Mutating a nanobody against a nucleotidyl transferase domain protein

The target is a polymerase nucleotidyl transferase domain-containing protein from Rhodospirillales.

Target sequence: MHVDKVLPDELLKPLVSALAPKRVILFGSRARGDAHPDSDWDLLVILDDDAPPERLGWRARHEARKGFHRAVDIVACRESAFRARRDIAGTLPFAADSEGIVVYERE

Starting nanobody, numbered sequentially: EVQLVESGGGLVQPGGSLRLSCAASGGTSGLIESGWFRQAPGKEREFVAAISLVSGGTAYADSVKGRFTISADNSKNTAYLQMNSLKPEDTAVYYCAKENEFGEADWGQGTLVTVSS

In silico complex, binder last:
Amino acid sequence: MHVDKVLPDELLKPLVSALAPKRVILFGSRARGDAHPDSDWDLLVILDDDAPPERLGWRARHEARKGFHRAVDIVACRESAFRARRDIAGTLPFAADSEGIVVYERE
Amino acid sequence: EVQLVESGGGLVQPGGSLRLSCAASGGTSGLIESGWFRQAPGKEREFVAAISLVSGGTAYADSVKGRFTISADNSKNTAYLQMNSLKPEDTAVYYCAKENEFGEADWGQGTLVTVSS
Repeated sequence: MHVDKVLPDELLKPLVSALAPKRVILFGSRARGDAHPDSDWDLLVILDDDAPPERLGWRARHEARKGFHRAVDIVACRESAFRARRDIAGTLPFAADSEGIVVYERE
Repeated sequence: EVQLVESGGGLVQPGGSLRLSCAASGGTSGLIESGWFRQAPGKEREFVAAISLVSGGTAYADSVKGRFTISADNSKNTAYLQMNSLKPEDTAVYYCAKENEFGEADWGQGTLVTVSS
């Protein structure tokens, strides 16, 4: 299985260190397999329900990706929010659940 | 629903300063972060600065660090962006945004900043 080669380590490792996620899901064109080499990485980061609210914010997401010089979009949500919306078409959790590739999962 | 009103944009010479304001009204409870983003013509919107409305912690894009300062006055539901040592490359429409604890954001309509001799 070659799923972990889809996301560069220079993005994944700092992101995991900074955000301490339960799971990271790649979605969008790179997950569907129709991406151009210059396409954005679209990431949904799933956090523990007890994560501090600030870990969801722009500061945390900016810090997590600041060493990565290509386009990346990071969205964060709590696990309960993901579970609540994964079956609702048109939402980001639905897209991540249906087309996404899990590129990191905590034990 | 949060309503955001930006002010403070305008024309300024290189090396000059401007202060942007972002006043929030409406359903402001649960907001946790205020941010500024900018979009130059023909370019993608980029992150400029953000401040936690809970802790006061800040983050800045590398291109503005040391020149721009974000601050917030929680009693007025207002965030500020002090922009010093402005360069022509800072020319853009500046958008304020506020984010709640669920990751949902509201955006202002933008204010134009032009840095030109």

All structures and binding outcomes here are computed predictions, not measurements.

How does a candidate with Ala50Trp and Ser55Glu fare? Both lie in the binder's CDR2, where Ala50 grazes target Trp58 and Arg59, and Ser55 hydrogen-bonds to target Glu54.

Result: It comes out far behind in the prediction, with no reliable pose. Tryptophan may not fit, and glutamate may repel Glu54.

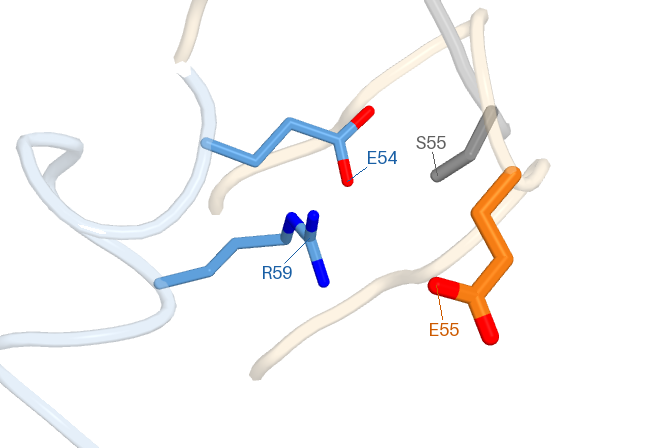
Ser55Glu near target Glu54 and Arg59, with the old side chain gray, the new one orange and target residues blue. Throughout, dashed lines are the polar contacts of just the one model drawn; the text counts only contacts that most of the models share.

What about Glu33Met, Ser34Arg, Ser55Lys and Glu99Asp? Glu33 in CDR1 forms a salt bridge with target Arg59, and Glu99 in CDR3 forms one with target Arg61. Ser34 skims target Trp58, while Ser55 bonds to target Glu54.

Result: The prediction puts it far behind and cannot place it confidently. Removing an acid and adding two bases probably suits this arginine-rich surface poorly.

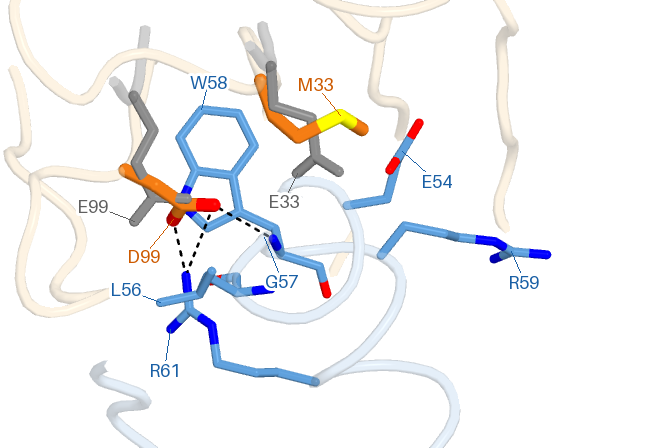
Glu99Asp and Glu33Met near target Trp58, Arg59 and Arg61.

What do Glu33Leu and Glu101Arg do? Besides its salt bridge, Glu33 hydrogen-bonds to the target backbone at Trp58 and Arg59. Glu101 in CDR3 brushes target Leu56 and Arg78.

Result: This candidate also lands far behind, its position uncertain. A leucine side chain cannot make those bonds, and the new arginine may repel Arg78.

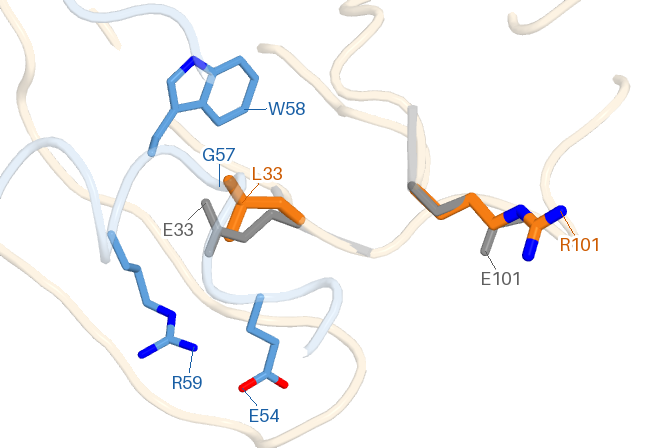
Glu33Leu and Glu101Arg with target Gly57, Trp58 and Arg59.

How do Glu33Tyr and Ala59Leu compare? Binder Glu33 and Ala59, the latter in CDR2, both rest against target Arg59.

Result: They come out far behind, without a dependable model of the complex. Lost charge pairing or crowding around the arginine could be responsible.

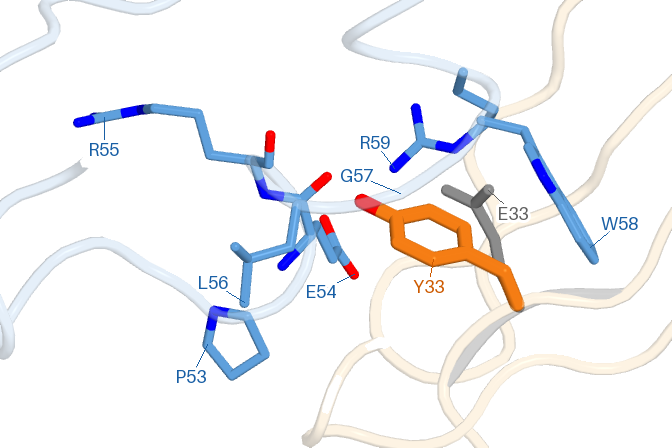
Glu33Tyr beside target Gly57, Trp58 and Arg59.

What happens with Glu99Asp and Gly103Asn, both in CDR3? Glu99 lies against target Trp58 and pairs with Arg61, while Gly103 has no lasting contact.

Result: The candidate comes out ahead in the prediction and becomes the parent sequence. Asp99 keeps Trp58 but loses the salt bridge. Asn103 rests on target Pro53 and hydrogen-bonds to its backbone and to Arg78, while binder Glu33 and Phe47 gain contact with Trp58. The new polar bonds may outweigh the lost bridge, though neither mutation is tested alone.

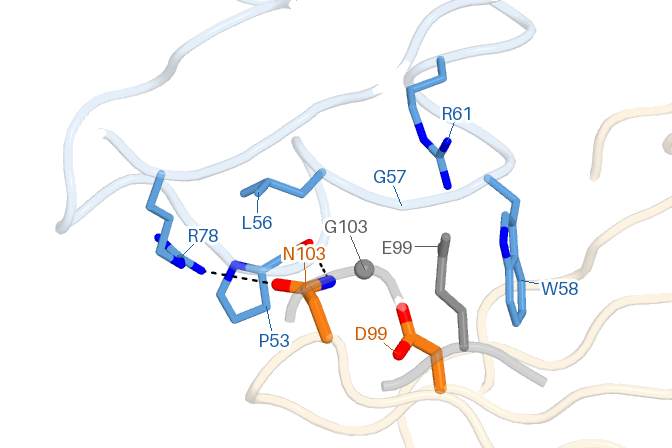
Glu99Asp and Gly103Asn with target Pro53, Trp58, Arg61 and Arg78.

Where do Ile32Arg, Ile51Asn, Ala97Glu and Asn103Asp lead? Ile32 and Asn103 contact target Pro53, Ile51 grazes target Arg59, and Ala97 sits against target Trp58.

Result: The candidate falls far behind the parent sequence, and no trustworthy pose emerges. Charges at the nonpolar contacts of positions 32 and 97 are plausible causes.

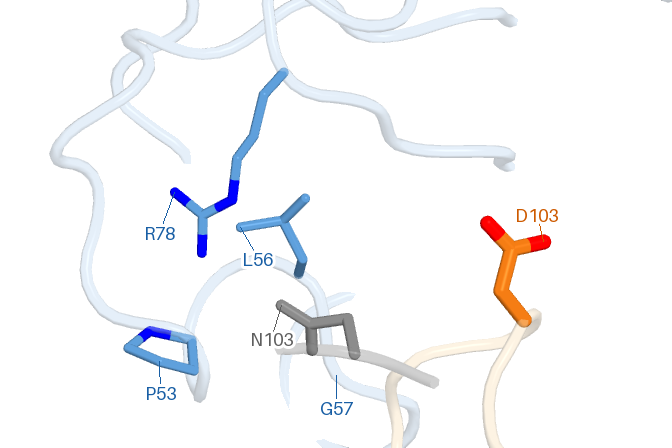
Asn103Asp near target Pro53 and Arg78.

How does the pair Glu33Asp and Ser52Asp fare? Glu33 bridges to target Arg59, while Ser52 in CDR2 now only skims Glu54 and Arg59 of the target.

Result: It comes out far behind in the prediction. The shorter Asp33 keeps a bond to the Trp58 backbone, and Asp52 takes over the Arg59 bridge but sits near the like-charged Glu54. Binder Gly57 and Tyr60 lose backbone hydrogen bonds. These costs may exceed the gains, which include a bridge from Asp99 to target Arg61.

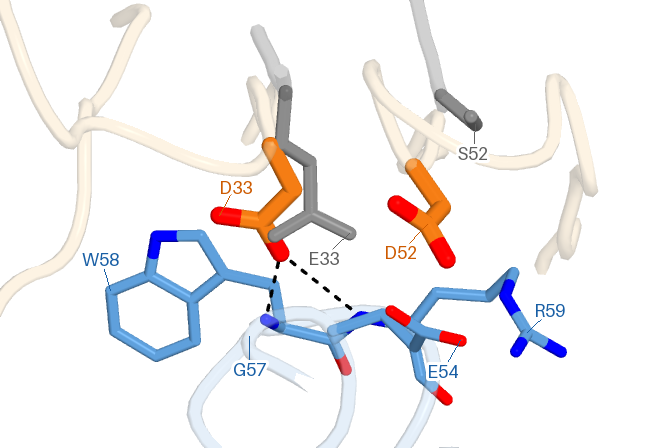
Glu33Asp and Ser52Asp among target Glu54, Trp58 and Arg59.

What if Ser52Asp comes with Leu31Ala? Leu31 in CDR1 has no consistent target contact, and Ser52 lightly touches target Glu54 and Arg59.

Result: This candidate trails far behind, with no settled pose. Asp52 may be uncomfortable near both target Glu54 and the binder's own Glu33.

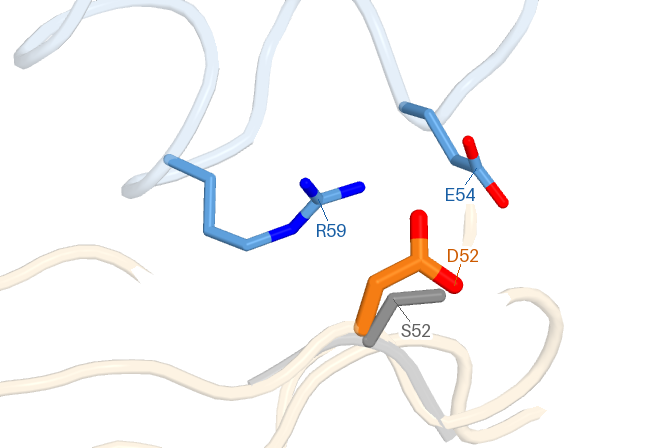
Ser52Asp near target Glu54 and Arg59.

What do Ser34Trp and Glu101Tyr bring? Ser34 just reaches target Trp58, and Glu101 just reaches target Pro53.

Result: The prediction leaves them far behind and the placement unresolved. Light contact need not mean there is room for an aromatic ring.

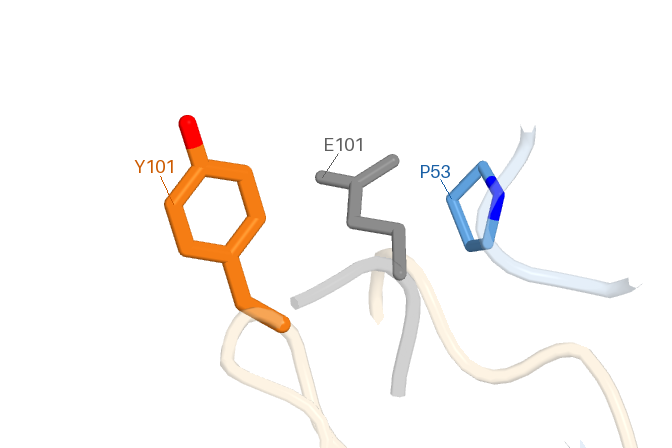
Glu101Tyr near target Pro53.

How about Ser52Trp and Thr58Met in CDR2? Both original residues graze target Arg59, with Ser52 also near Glu54 and Thr58 near Glu63.

Result: Again the candidate is far behind, lacking a credible pose. Bulky, greasy side chains may be ill suited to this charged patch.

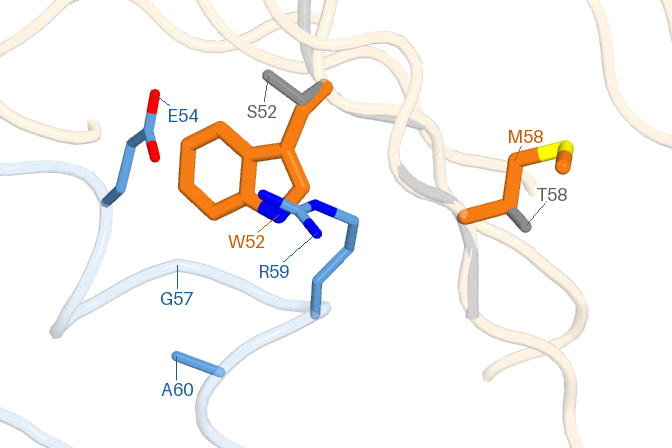
Ser52Trp and Thr58Met near target Glu54 and Arg59.

What follows from Ile32Leu and Ser34His in CDR1? Ile32 leans on target Pro53, and Ser34 brushes target Trp58.

Result: The candidate comes out behind. Both positions keep their contacts, but binder Asn103 trades target Pro53 and Arg78 for Val75 and Ala76, and Glu104 pairs with target Arg85. These changes do not clearly explain the decline.

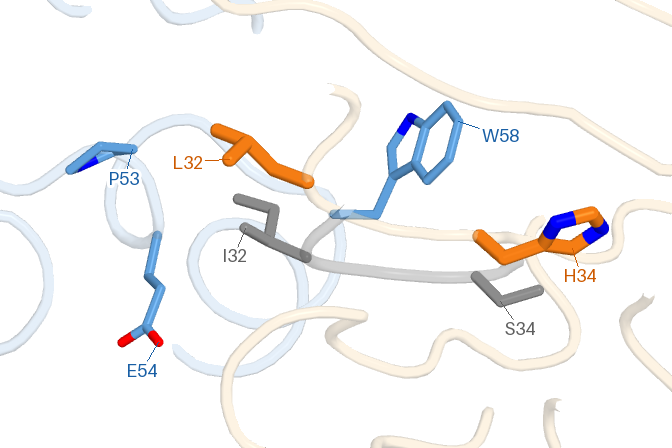
Ile32Leu and Ser34His with target Pro53 and Trp58.

How do Glu33Asp, Ser52Asp, Val54Ser and Asp99Glu fare together? Glu33 bridges to target Arg59, Ser52 and Val54 skim target Glu54, and Asp99 lies against target Trp58.

Result: They come out ahead in the prediction, giving a new parent sequence. Asp52 pairs with Arg59, Asp33 and Glu99 both hydrogen-bond to the Trp58 backbone, and Glu99 bridges to Arg61. Ser54 still makes little contact. Because Glu33Asp and Ser52Asp fell far behind as a pair, the turnaround depends on Val54Ser, Asp99Glu or both. Glutamate's longer reach is a likely contributor.

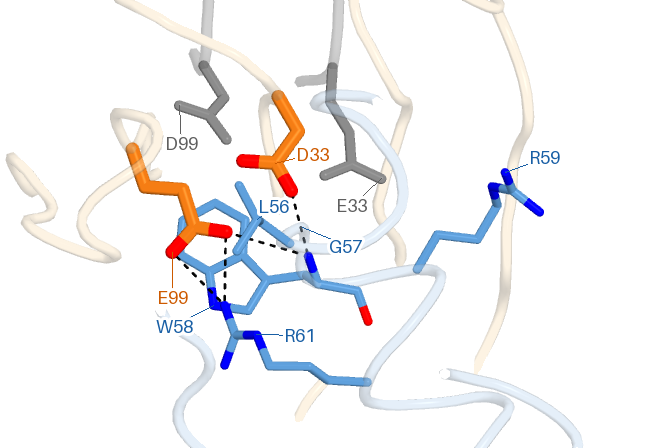
Glu33Asp and Asp99Glu with target Trp58, Arg59 and Arg61.

What about Thr58Gln, Ala59Lys, Asn103Asp and Ala105Leu? Binder Thr58 grazes target Arg59, and Ala59 rests on it. Asn103 now bonds to the target backbone at Leu56 and Ala76, while Ala105 touches target Trp58.

Result: The candidate drops far behind, with no convincing pose. Lysine may repel Arg59, aspartate lacks asparagine's hydrogen-bond donor, and leucine may crowd Trp58.

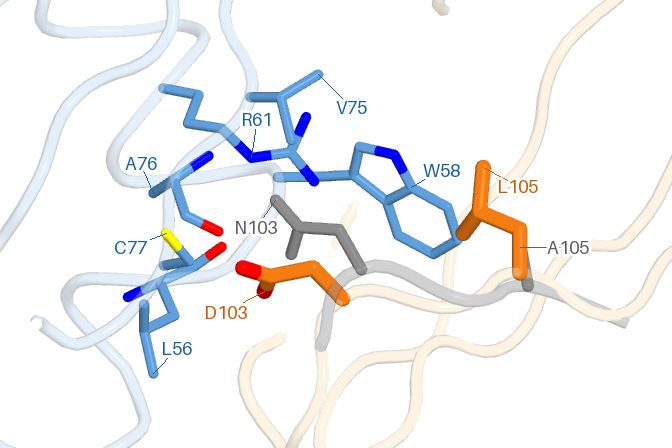
Asn103Asp and Ala105Leu near target Leu56, Trp58 and Ala76.

Where do Leu31Ser, Asp33Glu, Asp52Ser and Phe102Tyr leave the design? Leu31 has no stable contact, Asp33 bonds to target Trp58, Asp52 pairs with target Arg59, and Phe102 in CDR3 lies against target Ala81 and Arg85.

Result: It comes out behind in the prediction. Glu33 reclaims the Arg59 bridge, but Ser52 and Ser55 lose their hold on target Glu54, and Tyr102 keeps only Ala81. The thinner packing may be the cost.

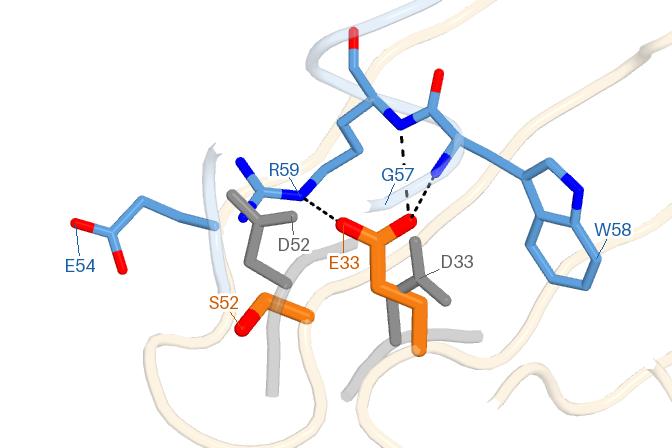
Asp33Glu and Asp52Ser with target Glu54, Trp58 and Arg59.

How do Ile32Leu, Gly35Asp, Gly57Asp and Glu99Arg compare? Ile32 contacts target Pro53 and Leu56. Binder Gly35 and Gly57 skim target Trp58 and Arg59, respectively, and Glu99 pairs with target Arg61.

Result: They finish far behind, and the binder cannot be placed reliably. Arg99 would face another positive charge, and the glycine sites may lack room for aspartate.

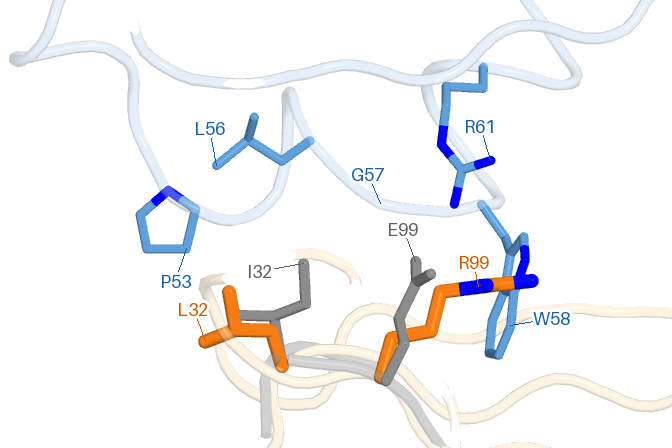
Glu99Arg and Ile32Leu near target Pro53, Leu56 and Arg61.

What happens with Asp33Glu, Asp52Ser, Phe102Tyr and Asn103Gly? The aspartates engage target Trp58 and Arg59, Phe102 covers target Ala81 and Arg85, and Asn103 bonds to the target backbone.

Result: The prediction puts this candidate behind, in a shifted pose. Tyr102 hydrogen-bonds to Arg85 and binder Asp62 pairs with Arg59, but Gly103 makes only faint contacts and Ile32 leaves target Pro53 and Leu56. Losing Asn103's bonds may let the binder slide.

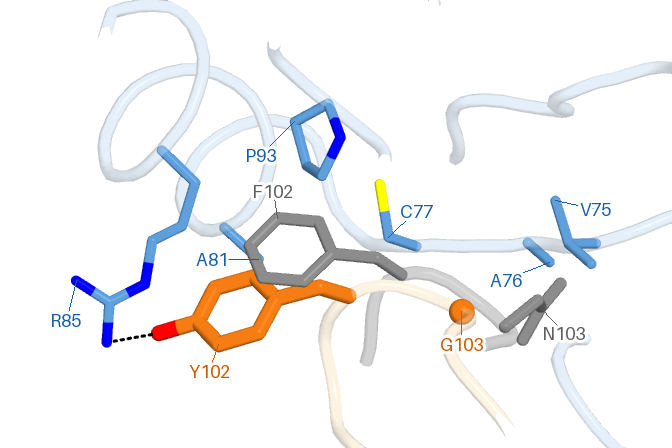
Phe102Tyr and Asn103Gly with target Val75, Ala76, Ala81 and Arg85.

What do Asp33Val, Ala59Arg, Glu99Met and Glu101Asp do? Asp33 and Glu99 bond to the backbone of target Trp58, and Ala59 touches target Arg59. Glu99 and Glu101 pair with target Arg61 and Arg78, respectively.

Result: The candidate comes out far behind, without a believable pose. Removing two acids and setting arginine against arginine probably undoes the charge match.

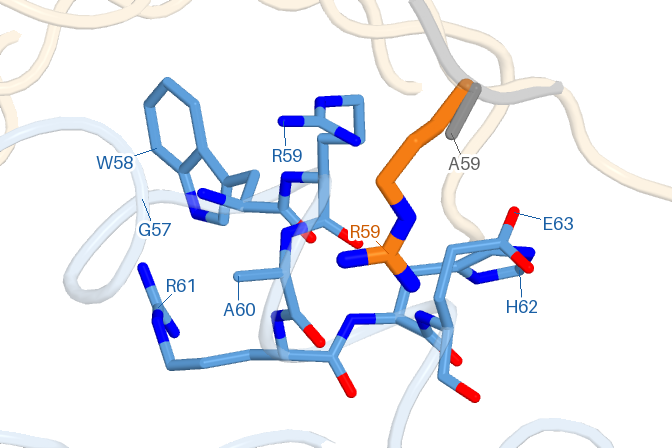
Ala59Arg near target Arg59 and His62.

The best design is the parent sequence carrying Glu33Asp, Ser52Asp, Val54Ser and Gly103Asn, with Glu99 restored. It comes out far ahead of the start in the prediction, and its modelled interface is moderately confident.

Final sequence: EVQLVESGGGLVQPGGSLRLSCAASGGTSGLIDSGWFRQAPGKEREFVAAIDLSSGGTAYADSVKGRFTISADNSKNTAYLQMNSLKPEDTAVYYCAKENEFNEADWGQGTLVTVSS

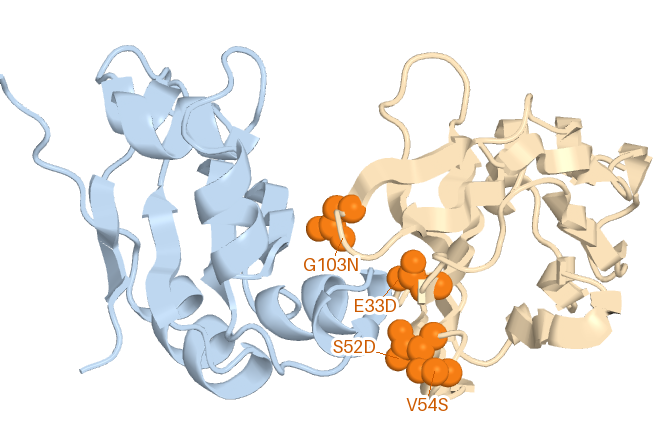
The final complex, with the target pale blue, the binder pale orange and side chains that differ from the start as orange spheres.

The predictions favor a binder that surrounds target Trp58 and meets the nearby arginines with acids. Binder Phe37 and the small alanines at 50, 97 and 105 enclose the tryptophan, while Asp33 and Glu99 bond to its backbone. Asp52, Glu99, Glu101 and Glu104 pair with target Arg59, Arg61, Arg78 and Arg85, respectively, though Asp52 comes out ahead only alongside Asp33, Ser54 and Glu99. Asparagine at 103 supplies hydrogen bonds to the target backbone, and hydrophobic Ile32, Phe47 and Phe102 cover target Pro53, His62 and Ala81.

The predictions disfavor candidates that remove the acid at 33 or 99, put positive charge near the target's arginines, or enlarge the small residues at 34, 50 and 59. Since every candidate combines mutations, these preferences are inferred from patterns rather than single changes.